Mutating a minibinder against spectrin beta

The target is spectrin beta from Plagiorchiida, possibly a single domain of it: MQGLVATTDQPRTLTEAKNLLDEHAKWKTELESKREEFAQLIEYGRCITAGETDTHYAELDQRLDRLESGWTELVQIWLHCQRMLEENVVEQEVEQLEKILENQASQLVDCELLVSVGGFPCATV

The starting design is a 66-residue minibinder: MKKRKGGKESKRERRFREAKRMIKRFQKIMIKFILRLAAKLPVLDEEVTEALMRFLKETIEELEKN

A model of the two together, with the target as the first chain:
Amino acid sequence: MQGLVATTDQPRTLTEAKNLLDEHAKWKTELESKREEFAQLIEYGRCITAGETDTHYAELDQRLDRLESGWTELVQIWLHCQRMLEENVVEQEVEQLEKILENQASQLVDCELLVSVGGFPCATV
Amino acid sequence: MKKRKGGKESKRERRFREAKRMIKRFQKIMIKFILRLAAKLPVLDEEVTEALMRFLKETIEELEKN
């Protein structure tokens, strides 16, 4: 069950995982720039509707409400995606380190085995 | 218009139309971000994918409405 979700389009290497994270992170500057523009729009719109009871102004307020809720959700999804990409990089880093350590441990065991037997074990047959 | 509502048509009404235009422009920006996030679908849960598609649909509908 878990392997099914983990293997679909997940990055397979540390390089791929870092590239995806880097590309996602580059959007942060653009997102922050639009957040400022968005805040100015909301302030401007609320100033226009302040104290107004006409149906048209009430509709504008409702659109501003939905836009604000939508922006908030969009930012939360972006953050969620960044956390998932960061977790995948960590998973790939751990996996790579485990391979390095296994290789080093195997080399040390081979060295110790050769020293211990003094060469060939033909006398011990 | 007896007070020449057209003459004032005025700072309030002009600003109202400006706000609607700015909302539409921002909705287009949001659609672009939604599509970028949707390109990350394999990293996101199916539940988040469904939320993105709902947001996309709602945003397009609001854009066409006004």
């Amino acid at each position: 069950m878990q392997g099914l979700v983990a293997t679909t389009d997940q990055p397979r290497t540390l390089t791929e995982a870092k590239n995806l994270l880097d590309e996602h992170a580059k959007w942060k500057t653009e997102l922050e720039s639009k957040r400022e523009e968005f805040a100015q729009l909301i302030e401007y719109g609320r100033c226009i509707t302040a104290g107004e009871t006409d149906t048209h102004y009430a509709e504008l307020d409702q659109r501003l409400d939905r836009l604000e809720s939508g922006w908030t959700e969009l930012v939360q999804i972006w953050l969620h995606c960044q956390r998932m990409l960061e977790e995948n990089v960590v998973e790939q880093e751990v996996e790579q380190l485990e391979k390095i350590l296994e290789n080093q441990a195997s080399q040390l065991v081979d060295c110790e085995l050769l020293v211990s037997v003094g060469g060939f074990p033909c006398a011990t047959v | 218009m007896k007070k020449r509502k057209g003459g004032k048509e005025s700072k309030r009404e002009r600003r109202f139309r400006e706000a609607k235009r700015m909302i539409k422009r921002f909705q287009k920006i949001m659609i672009k971000f939604i599509l970028r996030l949707a390109a990350k679908l394999p990293v996101l849960d199916e539940e988040v994918t469904e939320a993105l598609m709902r947001f996309l649909k709602e945003t397009i509908e609001e854009l066409e409405k006004n």

The site on the target is mostly helical. It includes nonpolar and aromatic residues such as Trp27, Phe38, Leu41, Tyr44, Leu67, Trp71 and Leu74, along with charged ones such as Glu30, Glu37, Arg63, Arg66 and Glu73. The binder meets it mainly with its second and third helices. All structures and binding outcomes here are computed, not measured. Each variant is made from, and compared with, the best design so far.

The binder's Arg25, on helix 2, forms a salt bridge with the target's Glu37 and lies near the like-charged Lys34. Does Arg25Lys cost any predicted binding? No, it holds, and the best design so far is unchanged. Lysine only grazes Glu37, which suggests that the salt bridge adds little, or that easing the repulsion from Lys34 offsets its loss.

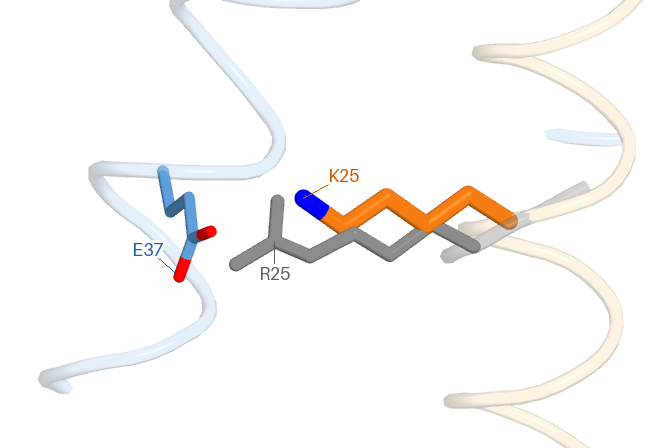
Arg25Lys near Glu37, with the old side chain in gray, the new one in orange and target residues in blue. Only one of the repeated predictions is pictured each time, with dashes for its possible hydrogen bonds; a bond that most other predictions lack is treated as absent in the text.

The binder's Phe26, on helix 2, packs against the target's Lys34, Phe38, Leu41, Leu67 and Trp71. Should Phe26Val be avoided? Yes, predicted binding drops sharply. Valine keeps Phe38, Leu41 and Leu67 but cannot reach Lys34 or Trp71, probably leaving part of a large hydrophobic pocket empty.

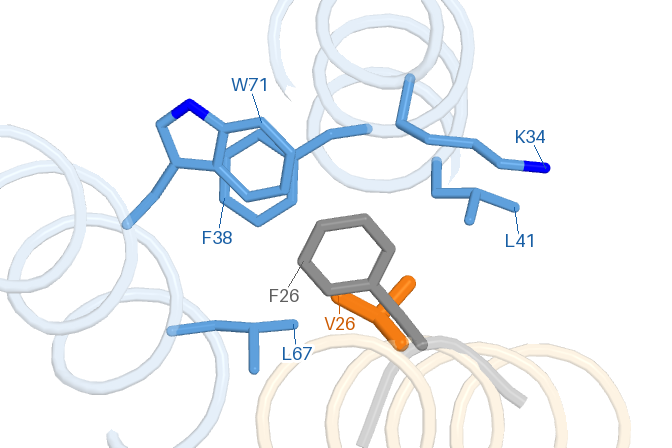
Phe26Val among the target's Lys34, Phe38, Leu41, Leu67 and Trp71.

On helix 3, the binder's Glu62 makes a salt bridge with the target's Arg66 and a backbone hydrogen bond to Arg63. Does Glu62Arg leave the target more firmly bound in the model? No, less firmly, so Glu62 stays. Arginine makes neither bond and only brushes Arg66. A positive charge is probably a poor match for this arginine-bearing patch.

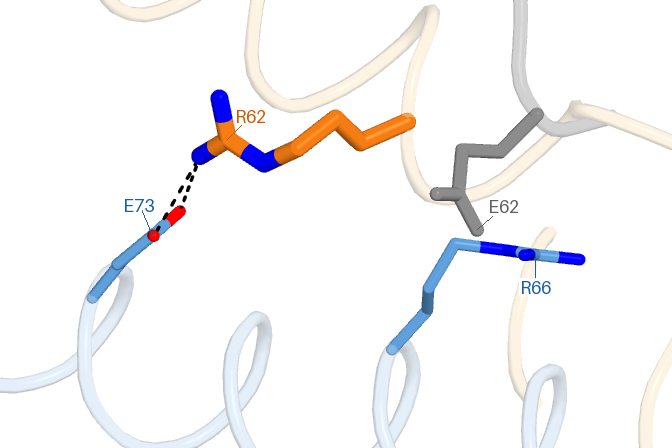
Glu62Arg with the target's Arg66 and Glu73, the old binder laid onto the new pose.

The binder's Ile23, on helix 2, rests on the target's Leu41, Leu64 and Leu67. Is the Ile23Val variant expected to bind worse? No, about the same, and isoleucine remains. Valine keeps Leu41 and Leu67 and trades Leu64 for Arg63. A slightly smaller side chain with the same branched shape appears to serve just as well.

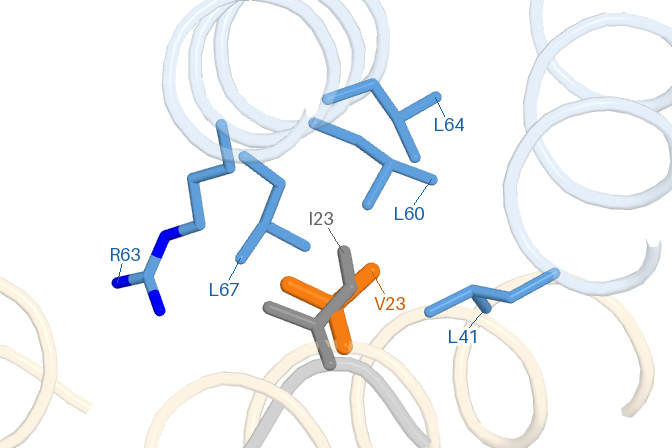
Ile23Val beside the target's Leu41, Leu60, Arg63, Leu64 and Leu67.

The binder's Lys40, late in helix 2, has only glancing contact with the target's Leu20, His24 and Trp27. Does Lys40Leu cost any predicted binding? No, it gains, and this variant becomes the best design so far. Leucine packs against His24, although the binder's Phe26 and Met30 lose touch with the target's Leu67. A nonpolar side chain likely settles into these largely hydrophobic surroundings more readily than a charged one.

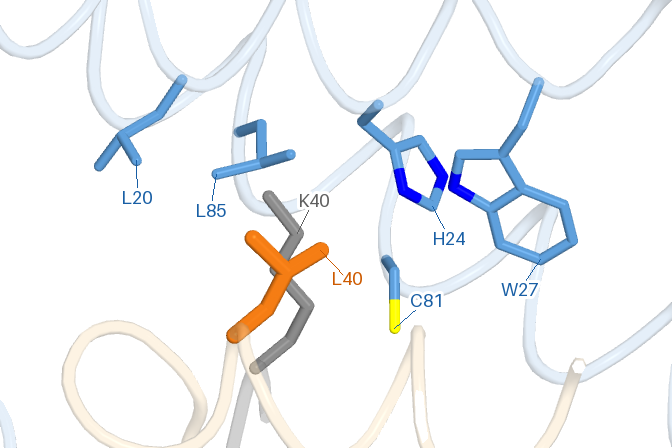
Lys40Leu near the target's Leu20, His24, Trp27, Cys81 and Leu85.

The binder's Phe33, on helix 2, contacts the target's Trp27, Glu30, Leu31, Lys34 and Leu74. Should Phe33Ile be avoided? Yes, predicted binding falls steeply. Isoleucine touches Trp27, Trp71 and Leu74 but gives up Glu30, Leu31 and Lys34, and the binder's Ala19 and Ile23 lose packing farther along. Hydrophobicity alone seems insufficient here without the ring's breadth and reach.

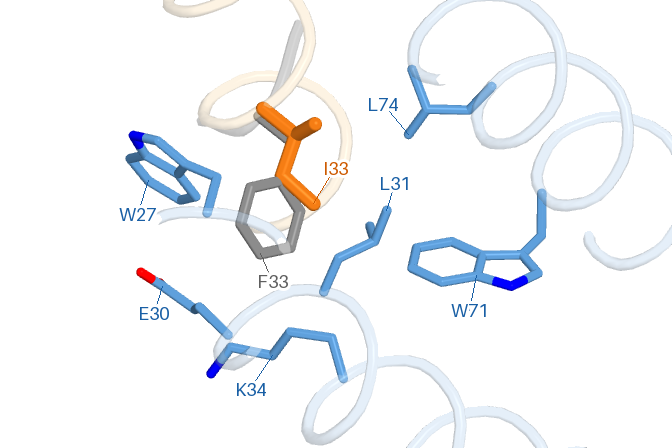
Phe33Ile among the target's Trp27, Glu30, Leu31, Lys34, Trp71 and Leu74.

The binder's Phe55, on helix 3, lies against the target's Gly70, Glu73 and Leu74. Does Phe55Leu give a firmer modelled hold on the target? Yes, and it joins Lys40Leu in the best design so far. Leucine keeps the same partners, while the binder's Arg54 gains a salt bridge with the target's Glu73 and its Phe33 picks up Trp71. The smaller side chain may let helix 3 sit more comfortably against the target.

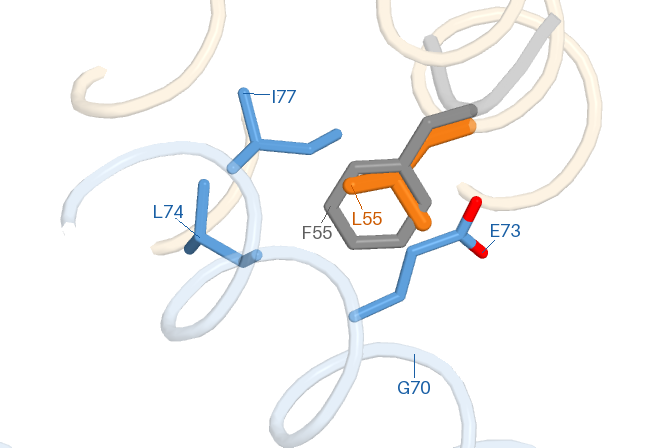
Phe55Leu against the target's Gly70, Glu73, Leu74 and Ile77.

The binder's Ile23 still packs on the target's Leu41, Leu64 and Leu67. Is the Ile23Met variant expected to bind worse? Yes, far worse. Methionine keeps those partners and adds Leu60 and Arg63, so its own contacts do not explain the drop. Since valine was tolerated, this spot may prefer a compact, branched side chain to a long, flexible one.

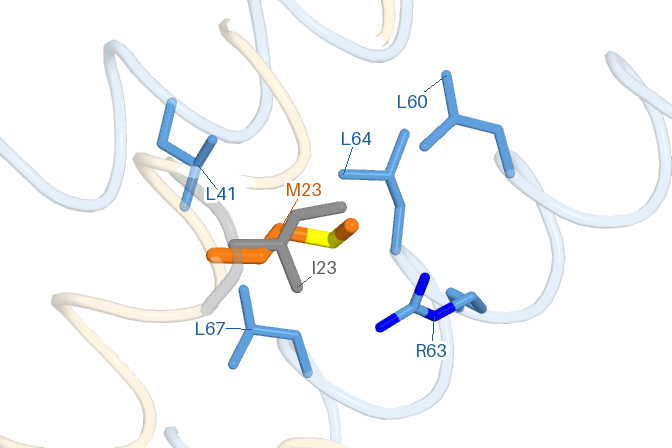
Ile23Met beside the target's Leu41, Leu60, Arg63, Leu64 and Leu67.

The binder's Thr49, on helix 3, has no lasting contact with the target. Does Thr49Gly cost any predicted binding? No, it holds, and threonine is kept. Glycine makes no contact either, and the binder's Phe33 and Leu40 shed some packing. Glycine tends to destabilize helices, but no penalty shows in this prediction.

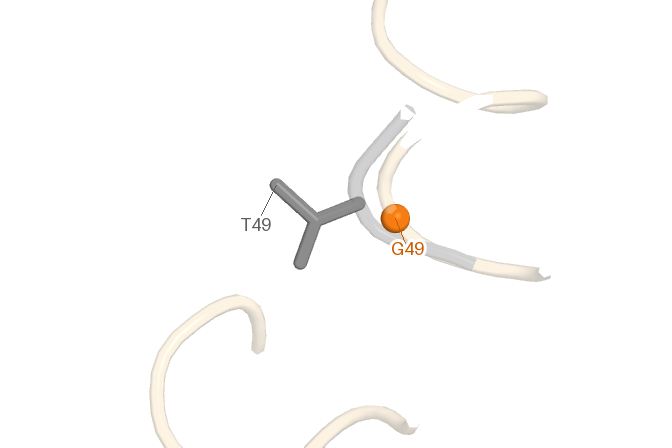
Thr49Gly, with no target residue close enough to draw.

The binder's Gln27, on helix 2, just grazes the target's Leu67. Should Gln27Lys be avoided? Yes, predicted binding drops. Lysine finds no steady partner, the pose shifts, and the binder's Asn66 loses its backbone hydrogen bond to the target's Arg63. Extra positive charge on an already basic helix may be responsible, though the contacts do not settle it.

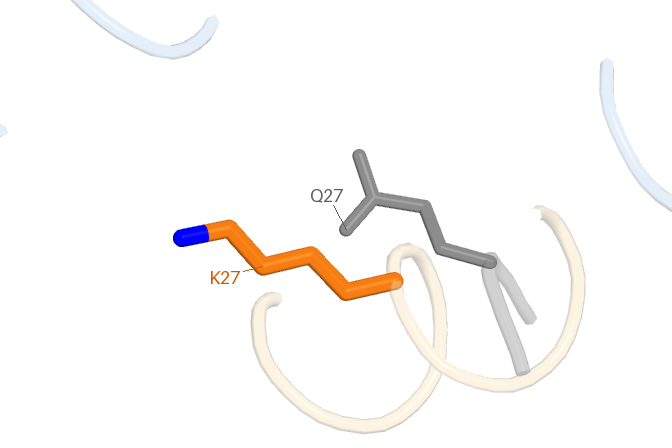
Gln27Lys, the old binder laid onto the new pose, with no target residue close enough to draw.

The binder's Lys57, on helix 3, makes no consistent contact with the target. Is the target predicted to be held more firmly with Lys57Glu? No, just as firmly, so nothing is carried forward. Glutamate also stays clear of the target, which probably explains why reversing the charge matters so little.

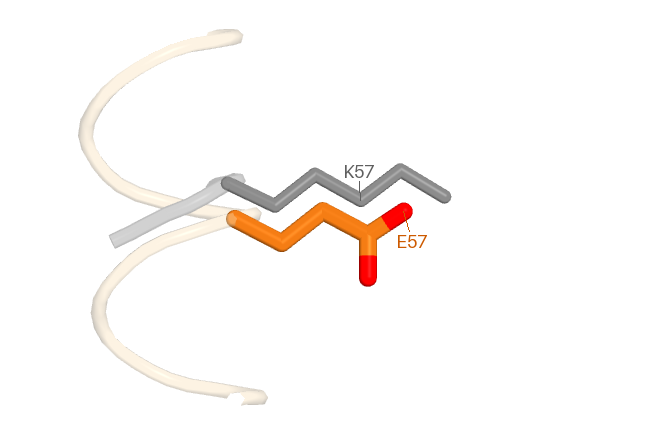
Lys57Glu, with no target residue within drawing range.

The binder's Phe16, early in helix 2, packs on the target's His56, Tyr57 and Leu60. Is the Phe16Tyr variant expected to bind worse? No, about the same, and phenylalanine stays. Tyrosine keeps the same partners, so the ring seems to do the work while the hydroxyl is merely accommodated.

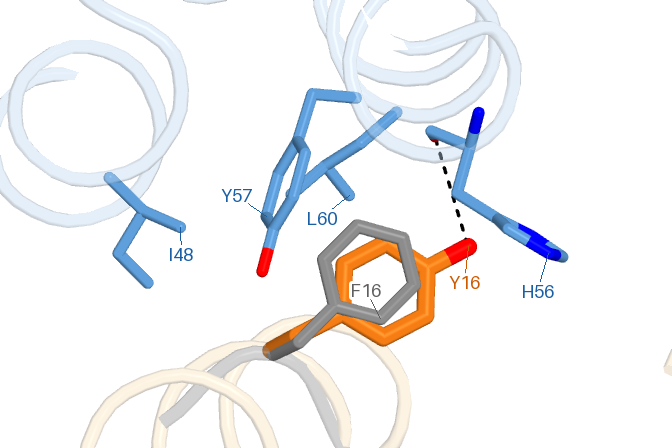
Phe16Tyr near the target's Ile48, His56, Tyr57 and Leu60.

Next door, the binder's Arg15 leans on the target's Ile48. Does Arg15Glu cost any predicted binding? No, it holds, and the best design so far stands. Glutamate also packs on Ile48, suggesting that this contact uses the side chain's carbon stem and is indifferent to its charge.

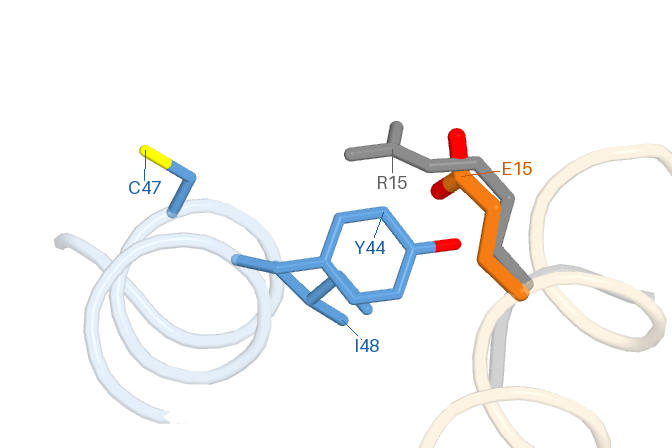
Arg15Glu near the target's Tyr44, Cys47 and Ile48.

The binder's last residue, Asn66, makes a backbone hydrogen bond to the target's Arg63. Should Asn66Asp be avoided? Not necessarily; it is predicted to be neutral, though it is not adopted. Aspartate preserves the bond, as makes sense for an interaction through the backbone.

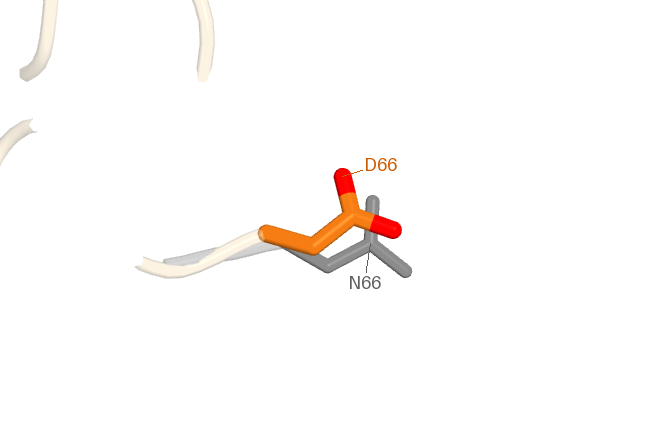
Asn66Asp, with no target residue near enough to be shown.

The binder's Arg15, as before, touches the target's Ile48. Does Arg15His give a firmer modelled hold? No, an equally firm one, so arginine remains. Histidine keeps Ile48 and adds packing and a hydrogen bond with Tyr44. With glutamate also neutral, this looks like a permissive position where extra contacts earn little.

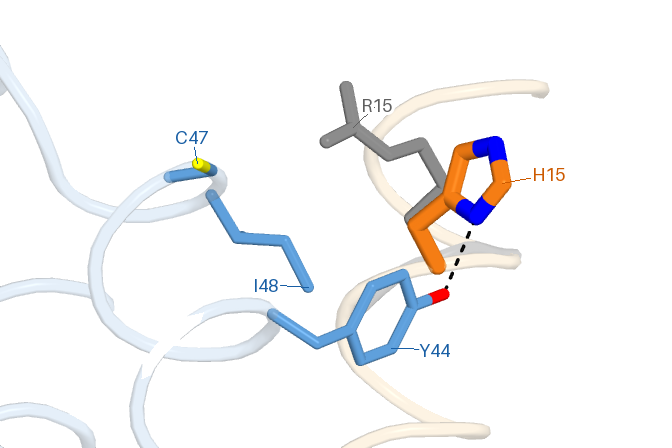
Arg15His near the target's Tyr44, Cys47 and Ile48.

The binder's Arg36, on helix 2, packs on the target's Trp27 and forms a salt bridge with Glu30. Is the Arg36Tyr variant expected to bind worse? No, about the same, and it is not kept. Tyrosine gives up the salt bridge but hydrogen-bonds to His24 and packs on His24, Trp27 and Trp78. The two sets of interactions may be of similar worth.

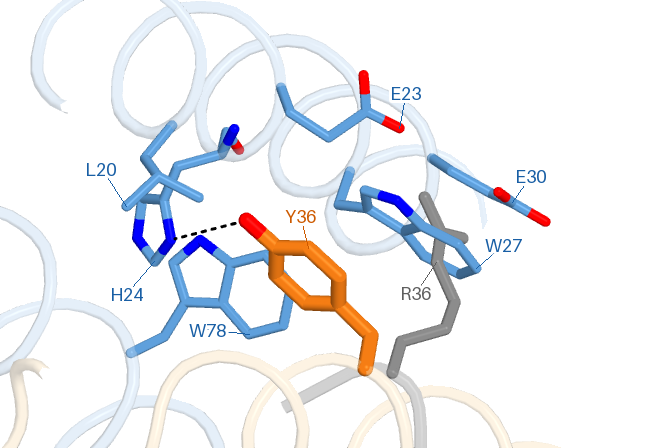
Arg36Tyr near the target's His24, Trp27, Glu30 and Trp78.

The binder's Arg12, early in helix 2, has a salt bridge with the target's Glu52 and both hydrogen-bonds to and packs on Tyr57. Does Arg12Tyr cost any predicted binding? No, it holds, leaving the best design so far unchanged. Tyrosine only skims Tyr57. The lost polar bonds lie at the end of the interface, where competition from water may make them worth little.

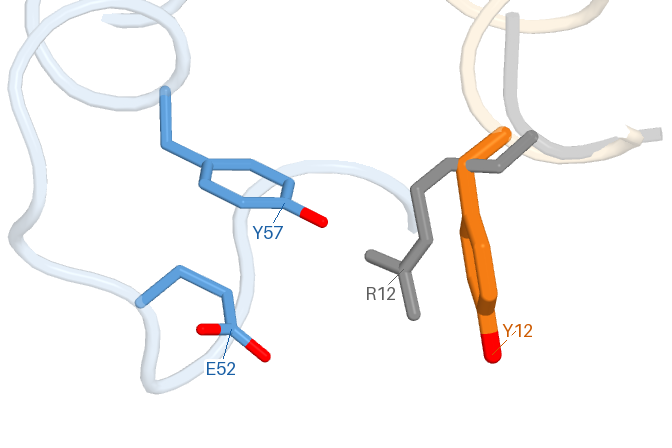
Arg12Tyr beside the target's Glu52 and Tyr57.

In the binder's tail, Lys65 lies near the target's like-charged Arg66. Should Lys65Arg be avoided? Not necessarily; predicted binding is about the same, and lysine stays. Arginine adds packing on Arg63 but remains close to Arg66, so the electrostatics probably change little.

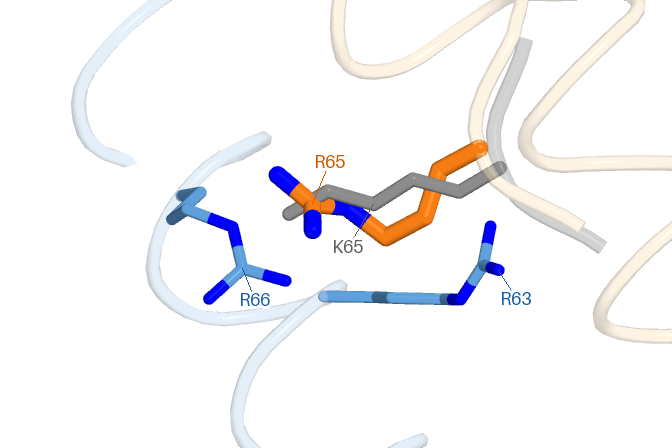
Lys65Arg beside the target's Arg63 and Arg66.

The binder's Pro42, at the end of helix 2, packs on the target's Asp9. Does Pro42Leu leave the target more firmly bound in the model? No, much less firmly. Leucine makes no steady contact, and the distant binder residues Arg12, Phe16 and Ile23 lose contacts with the target's Glu52, Tyr57 and Leu41, respectively. Proline's rigid backbone may shape the turn toward helix 3 and so help position the whole binding face.

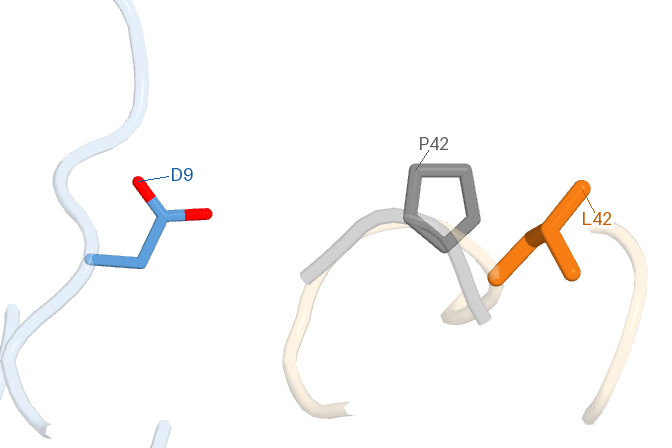
Pro42Leu beside the target's Asp9.

The best design overall is Lys40Leu/Phe55Leu, which has a confidently modelled interface and is predicted to bind far better than the start: MKKRKGGKESKRERRFREAKRMIKRFQKIMIKFILRLAALLPVLDEEVTEALMRLLKETIEELEKN

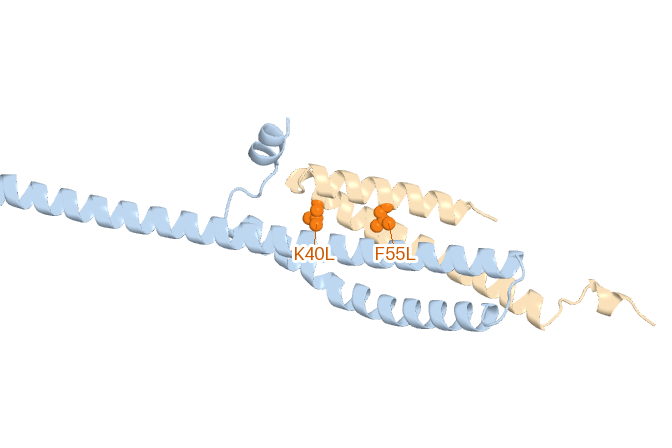
The final complex, with the target in pale blue, the binder in pale orange and the side chains that differ from the start as orange spheres.

The predictions favor a binder whose helix 2 lays well-fitted hydrophobic side chains along this target. Phenylalanine suits binder position 26, against the target's Phe38, Leu41 and Trp71, and position 33, against Trp27, Leu31 and Leu74; the smaller aliphatic replacements tried there lose heavily. Position 23 favors isoleucine or valine over methionine, and position 16 accepts phenylalanine or tyrosine. Leucine is preferred to lysine at 40, by the target's His24, and to phenylalanine at 55, over Gly70 and Leu74.

The predictions also favor keeping the binder's Pro42 at the turn and Glu62 opposite the target's Arg66, and avoiding lysine at 27 and arginine at 62. Binder positions 12, 15, 25, 36, 49, 57, 65 and 66 tolerate the mutations tried. Across these variants, a side chain's shape and charge are a better guide to predicted binding than how many residues it touches.